Student: Which surface does this minibinder cover on its target, a dihydrofolate reductase from Alphaproteobacteria?

Target: MLNPWPSDAKFQMGDYAAKKGRASWRGKIVGWYRTDLTNLGYAIESYFEPGSVQIYPETAIEMWMPPRSD

Starting binder: MSLTEKFLIIFNDVIPYEDMAGKRFTVRAAVEHFLALYEEEDPEELRRAVKEGLHRIARERPELAKEIKDSYPEFFEN

The two are predicted to dock like this:
Amino acid sequence: MLNPWPSDAKFQMGDYAAKKGRASWRGKIVGWYRTDLTNLGYAIESYFEPGSVQIYPETAIEMWMPPRSD
Amino acid sequence: MSLTEKFLIIFNDVIPYEDMAGKRFTVRAAVEHFLALYEEEDPEELRRAVKEGLHRIARERPELAKEIKDSYPEFFEN
């Protein structure tokens, strides 16, 4: 059906990730892509605004865990 | 290669992609990808590159012009 998830990916479908640095975007990985200038990039659905998606290269994101109450 | 040329390459590369729901990536998503890739560049130079690139794309690809102007109206007011 769709292309398989890349074997060299650092993140997987459903992982939580956040944009590094100045911009603030975080949420769940819902897709991947490649371009001539980007080896691997990810689509991240916002944790705080479901349905809103941004895309970032793999080098610009990091693992993130949603806050949990104890 | 200029920042404007890099923006045009990246924009034209990512726009045809679709997410897992079959929705094409948005103009804003493509711009944010470029800004993230070149985050260390001067912010004013990045803004200029995006503005110049979006003007060229809107002129050359009329099917994207409305979405571009709706997403970045501040670049098209004067």

Tutor: Two binder helices and their connecting loop cover a largely hydrophobic patch of strands, around the target's Tyr33 and Ile55, and the neighboring loop from Arg34 to Thr38. All structures and binding outcomes here are predictions from a modeled interface, not measurements.

Student: What does glutamate in place of the binder's Leu37 do?

Tutor: It is expected to enhance affinity greatly. Leucine, on the second helix, rests against target Pro57, whereas glutamate meets target Thr38 and hydrogen-bonds to it. A polar partner probably suits that threonine. This variant becomes the running best, the base for further replacements.

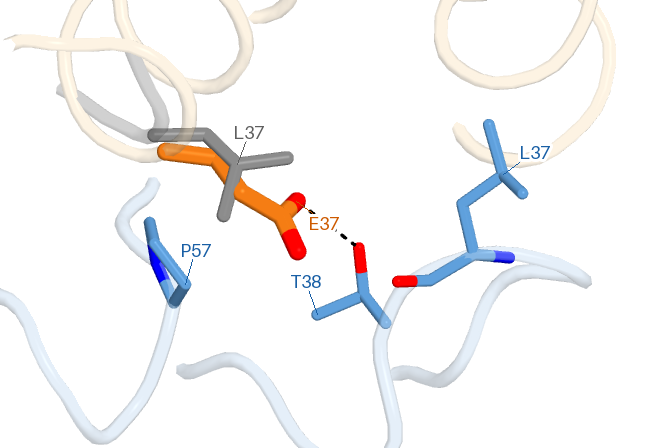
Glutamate (orange) in place of the binder's Leu37 (gray), with target Leu37, Thr38 and Pro57 (blue). Here and below, any dashes link polar atoms that lie close in one sampled model; the description keeps to bonds found in a majority of the models.

Student: And tryptophan in place of Glu32, with methionine in place of His33?

Tutor: The pair is expected to reduce affinity sharply. Glu32 lies against target Gln54, while His33 hydrogen-bonds to target Tyr33 and Thr38 and touches Ile55 and Pro57. The variant has no reliable placement. Losing histidine's bonds may matter, but neither replacement is tested alone.

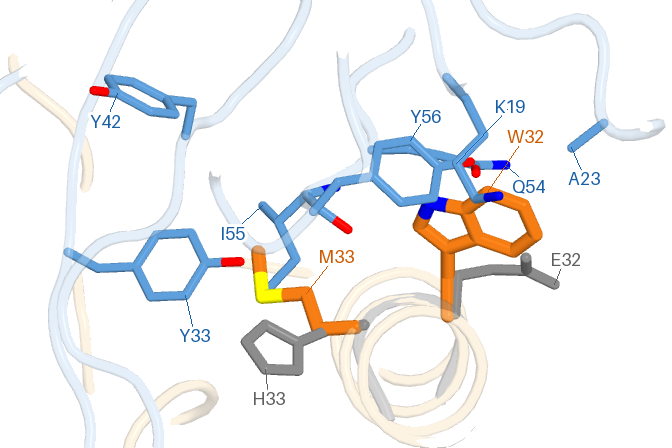
Tryptophan and methionine in place of Glu32 and His33, overlaid on the earlier pose near target Tyr33 and Gln54.

Student: What about threonine in place of Val14 and tryptophan in place of Tyr38?

Tutor: A large drop in affinity is expected. Val14, on the first helix, sits against target Tyr33 and Ile55; Tyr38 only grazes target Leu37. The new contacts are uncertain, though threonine's hydroxyl may suit that hydrophobic spot poorly.

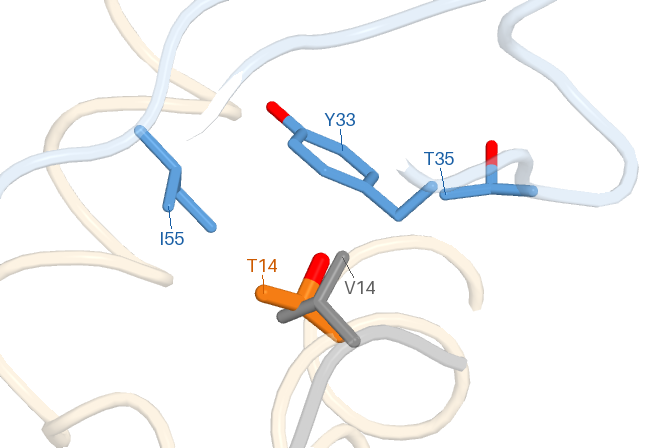
Threonine in place of Val14, overlaid on the earlier pose near target Tyr33 and Ile55.

Student: Glutamine in place of Asp13?

Tutor: Predicted affinity is about unchanged, so the running best stays. Both residues touch target Thr35 and bond to the backbone of target Asp36. Glutamine removes a negative charge near Asp36 and adds a hydrogen bond to it, yet these contacts bring no clear gain.

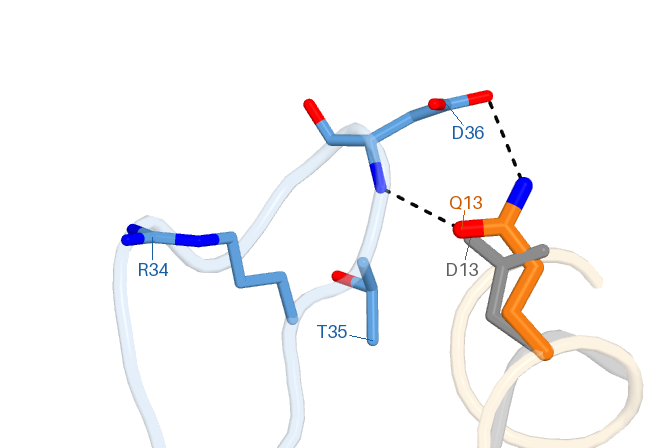
Glutamine in place of Asp13, beside target Thr35 and Asp36.

Student: Leucine in place of Met20, lysine in place of Ala29 and aspartate in place of Glu39?

Tutor: Together they are expected to reduce affinity greatly. Met20, in the connecting loop, touches target Met13 and Val30, Ala29 meets target Ile55, and Glu39 forms a salt bridge with target Lys19. No dependable arrangement emerges. Lysine may crowd Ile55, and the shorter aspartate may miss its partner.

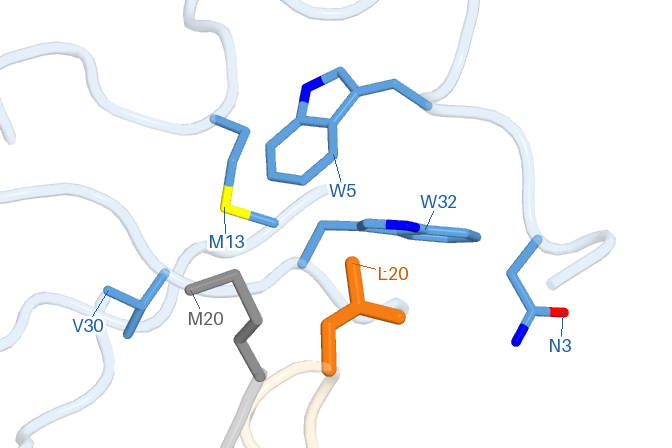
Leucine in place of Met20, overlaid on the earlier pose near target Met13 and Val30.

Student: How do glutamate in place of Asp19 and threonine in place of Ala36 fare?

Tutor: Much weaker binding is predicted. Asp19 brushes target Val30 and Val53, while Ala36 nestles against target Lys19, Tyr56 and Pro57. A branched residue might fit poorly there, but the variant's position is unresolved.

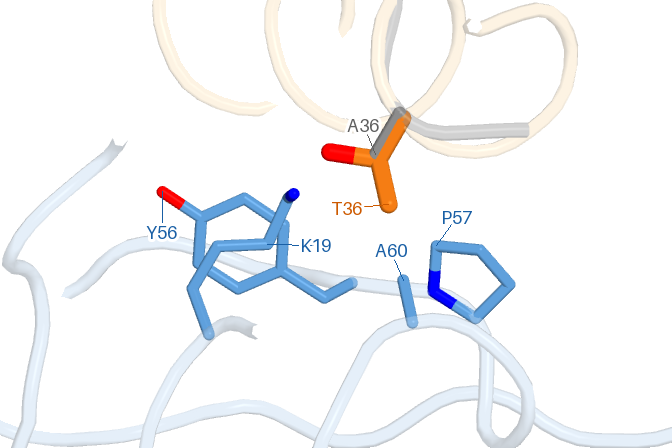
Threonine in place of Ala36, overlaid on the earlier pose near target Lys19, Tyr56 and Pro57.

Student: And glutamate in place of Asp19 alone?

Tutor: This too is expected to reduce affinity greatly, again without a trustworthy placement, so the previous step cannot be blamed specifically on threonine. Aspartate's faint contacts don't explain why one extra carbon costs so much.

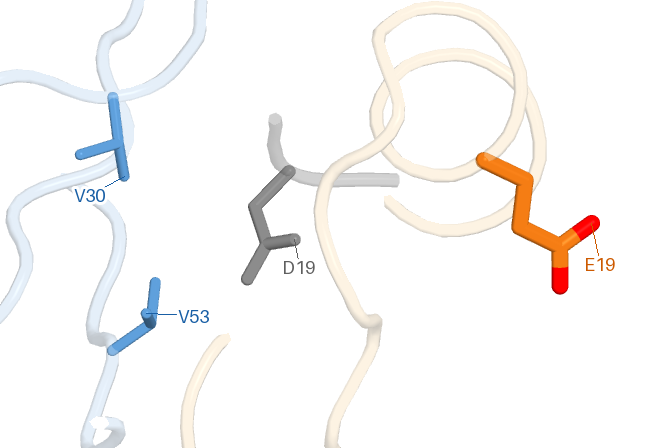
Glutamate in place of Asp19, overlaid on the earlier pose near target Val30 and Val53.

Student: Phenylalanine in place of Lys6, glutamine in place of Met20 and serine in place of Glu39?

Tutor: Expected affinity falls steeply. Lys6 lies along target Leu37, Met20 supplies hydrophobic packing, and Glu39 pairs with target Lys19. The new geometry is unclear, but glutamine is more polar than methionine, and serine cannot form a salt bridge.

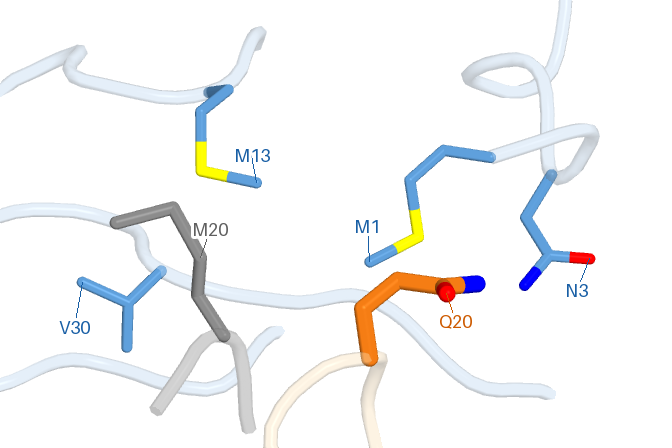
Glutamine in place of Met20, overlaid on the earlier pose near target Met13 and Val30.

Student: Serine in place of Asp13, isoleucine in place of Met20 and tyrosine in place of Ala29?

Tutor: This step is expected to reduce affinity markedly. Serine keeps the bond to target Asp36's backbone. Isoleucine still touches target Val30 but loses the backbone hydrogen bond to it and the contact with target Met13. Tyrosine reaches target Val53 as well as Ile55, while binder Phe25 leaves target Ala43. The loop may be seated less well.

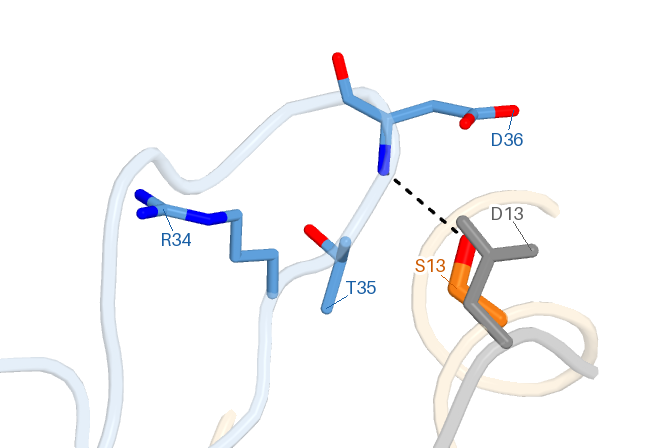
Serine in place of Asp13, with target Arg34, Thr35 and Asp36.

Student: Valine in place of Asp13, aspartate in place of Phe25 and leucine in place of Ala29?

Tutor: The prediction is far lower affinity. Phe25 covers target Tyr33, Ala43 and Ile55, a patch binder Ala29 also touches, and Asp13 bonds to the target loop. Putting a charge on that patch is plausibly costly, though the new contacts cannot be trusted.

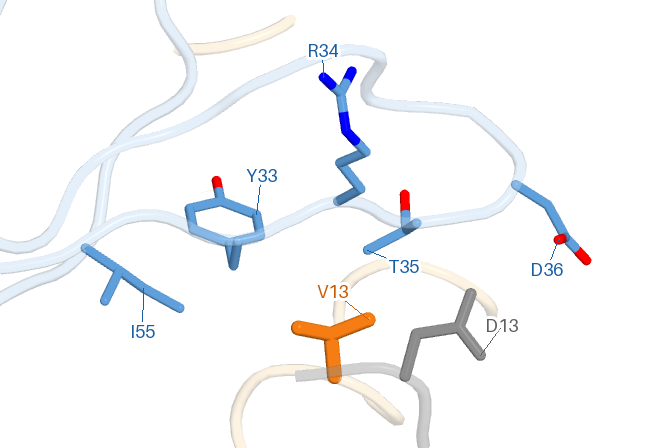
Valine in place of Asp13, near target Thr35 and Asp36.

Student: Isoleucine in place of Met20, aspartate in place of Ala36 and methionine in place of Glu37?

Tutor: These are expected to reduce affinity severely. With no firm pose, I can only infer why: methionine cannot match glutamate's bond to target Thr38, aspartate brings charge against target Tyr56 and Pro57, and isoleucine may again miss target Met13.

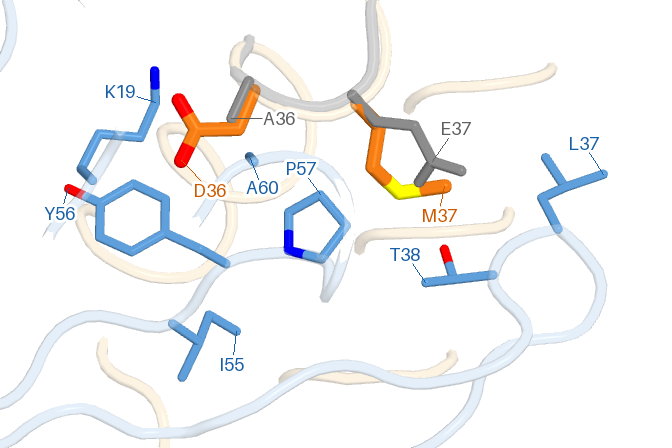
Aspartate and methionine in place of Ala36 and Glu37, overlaid on the earlier pose near target Thr38, Tyr56 and Pro57.

Student: What about serine in place of Asp13 by itself?

Tutor: It is expected to reduce affinity, though less drastically. Serine still touches target Thr35 but here loses the bond to Asp36's backbone. Since that bond survives in the earlier serine combination, the short side chain may simply hold it less reliably.

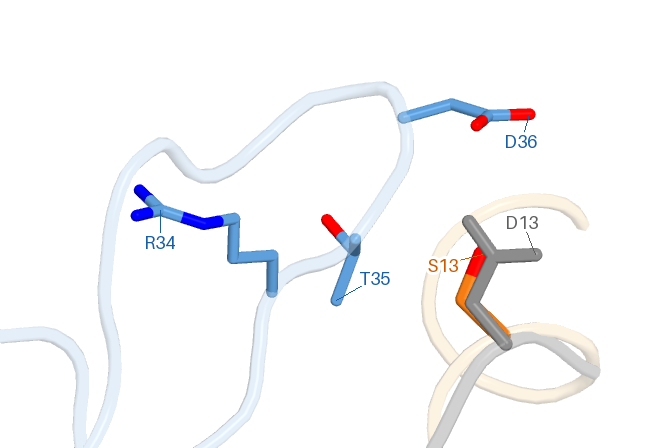
Serine in place of Asp13, beside target Thr35 and Asp36.

Student: Methionine in place of Phe25, leucine in place of His33 and valine in place of Ala36?

Tutor: A large loss of affinity is predicted. The original residues span the target from Tyr33 to Pro57, and their replacements find no convincing arrangement. Removing two rings and histidine's hydrogen bonds probably contributes.

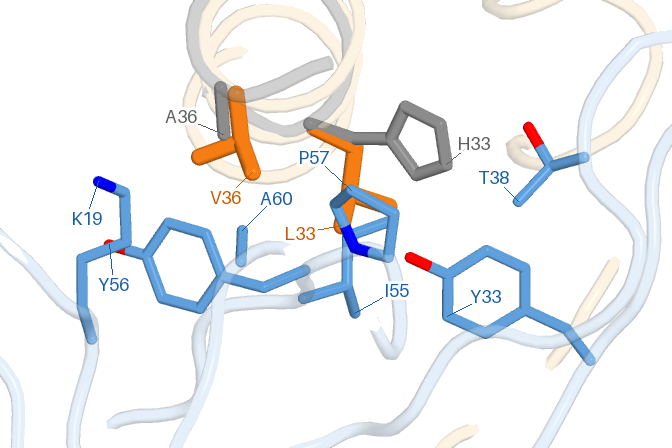
Leucine and valine in place of His33 and Ala36, overlaid on the earlier pose near target Tyr33, Thr38 and Pro57.

Student: Serine in place of Phe25 and isoleucine in place of Glu32?

Tutor: That is expected to reduce affinity greatly. Isoleucine keeps target Gln54 and adds Tyr56, but serine makes no lasting contact. Binder Tyr17 also loses its bond to target Arg34's backbone, and binder Met20 loses target Met13 and its backbone bond to Val30. This suggests that phenylalanine anchors the whole loop.

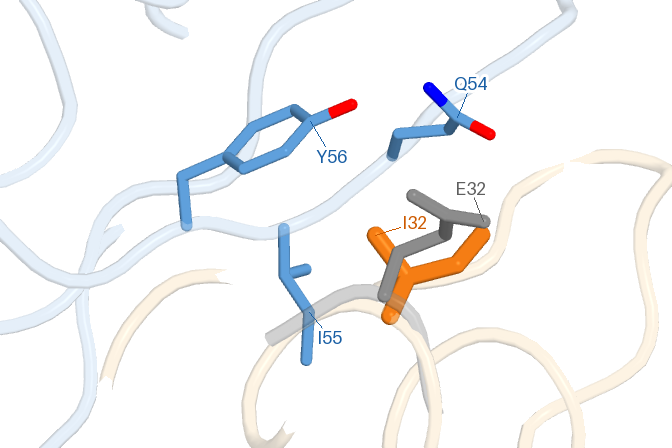
Isoleucine in place of Glu32, with target Gln54, Ile55 and Tyr56.

Student: Glutamine in place of Asp13, with leucine in place of Val14?

Tutor: The pair is expected to enhance affinity, and both join Glu37 in the running best. Glutamine again bonds to target Asp36, while leucine keeps target Tyr33 and Ile55 and also reaches Thr35. Binder Asp19 settles against target Val53, although Met20's backbone bond and Ala36's contact with target Lys19 lapse. Glutamine alone is neutral, so leucine's extra bulk probably helps, perhaps in concert with it.

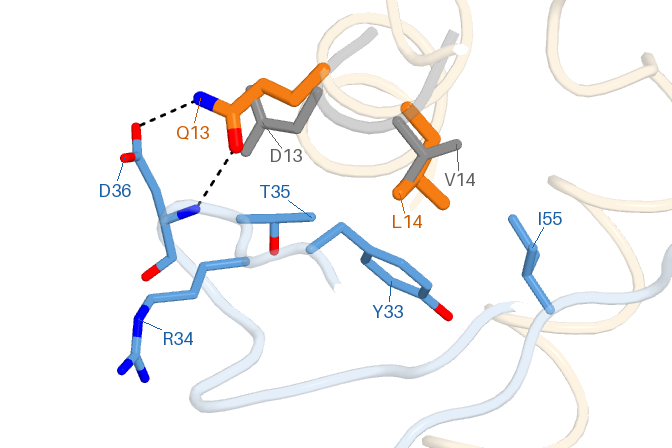
Glutamine and leucine in place of Asp13 and Val14, with target Tyr33, Thr35, Asp36 and Ile55.

Student: Alanine in place of Ile10?

Tutor: Predicted affinity drops sharply. Isoleucine, on the first helix, presses against target Leu37. The variant cannot be placed with confidence, but a methyl group is probably too small to maintain that packing.

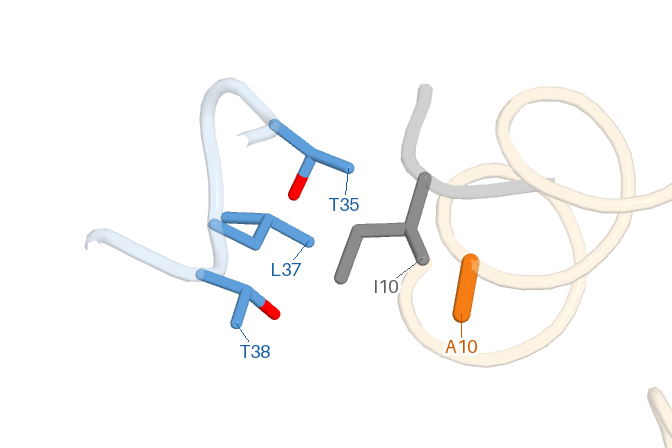
Alanine in place of Ile10, overlaid on the earlier pose near target Thr35 and Leu37.

Student: Threonine in place of Asp19?

Tutor: Affinity is expected to stay about level, and the running best keeps aspartate. Threonine only skims target Val53, and binder Met20 loses its packing against target Val30, apparently at little cost.

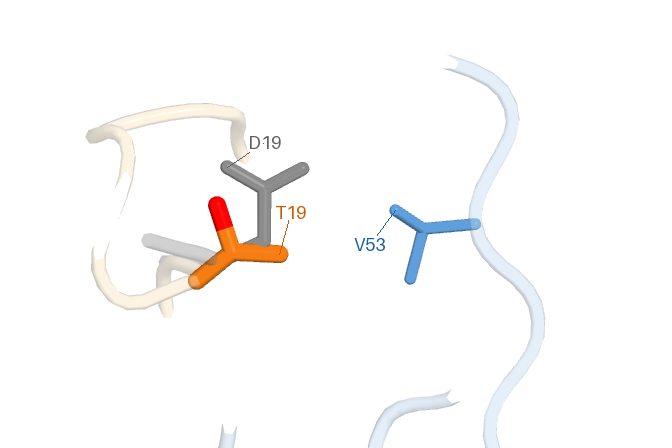
Threonine in place of Asp19, beside target Val53.

Student: Leucine in place of Ile10, arginine in place of Lys23 and glutamine in place of Arg28?

Tutor: This set is expected to enhance affinity and becomes the running best. Leucine retains target Leu37 and adds Thr35. Where lysine hardly reaches target Gly51, arginine forms a salt bridge with target Glu45. Arg28 has no stable contact, and glutamine just grazes target Gln54. Binder Met20 regains its backbone bond, and binder Asp19 shifts from target Val53 to Val30. Packing and charge pairing may both help, but no variant separates them.

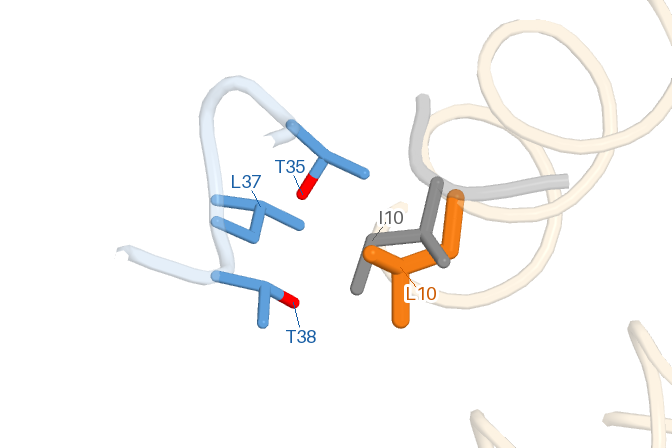
Leucine in place of Ile10, with target Thr35, Leu37 and Thr38.

Student: Which design is best overall?

Tutor: The one carrying Leu10, Gln13, Leu14, Arg23, Gln28 and Glu37. Its interface is confidently modeled, and its expected affinity is far above that of the start.

Final binder: MSLTEKFLILFNQLIPYEDMAGRRFTVQAAVEHFLAEYEEEDPEELRRAVKEGLHRIARERPELAKEIKDSYPEFFEN

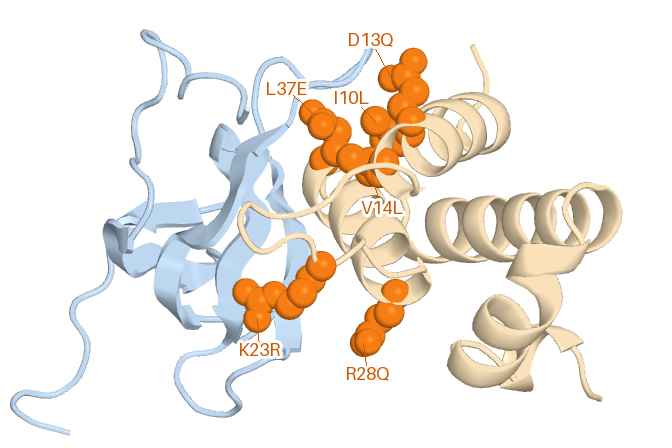
The final complex, with the target pale blue, the binder pale orange and side chains that differ from the start as orange spheres.

Student: So what does this target want from a binder?

Tutor: The predictions favor hydrophobic cover of the target's Tyr33 and Ile55, supplied by binder Leu14, Tyr17, Phe25 and a small Ala29, with His33 adding hydrogen bonds. They also favor a sizable aliphatic residue at binder position 10 against target Leu37, Met20 reaching target Met13 and Val30, and Ala36 beside target Pro57. Around that core they prefer matched polar partners: Glu37 for target Thr38, Gln13 for target Asp36, Arg23 for target Glu45 and Glu39 for target Lys19.

They disfavor alanine at binder position 10, serine at 13 and glutamate at 19, each seen alone. Replacing Met20, Phe25 or His33, or enlarging Ala29 or Ala36, also looks unfavorable, though that evidence comes only from combined replacements.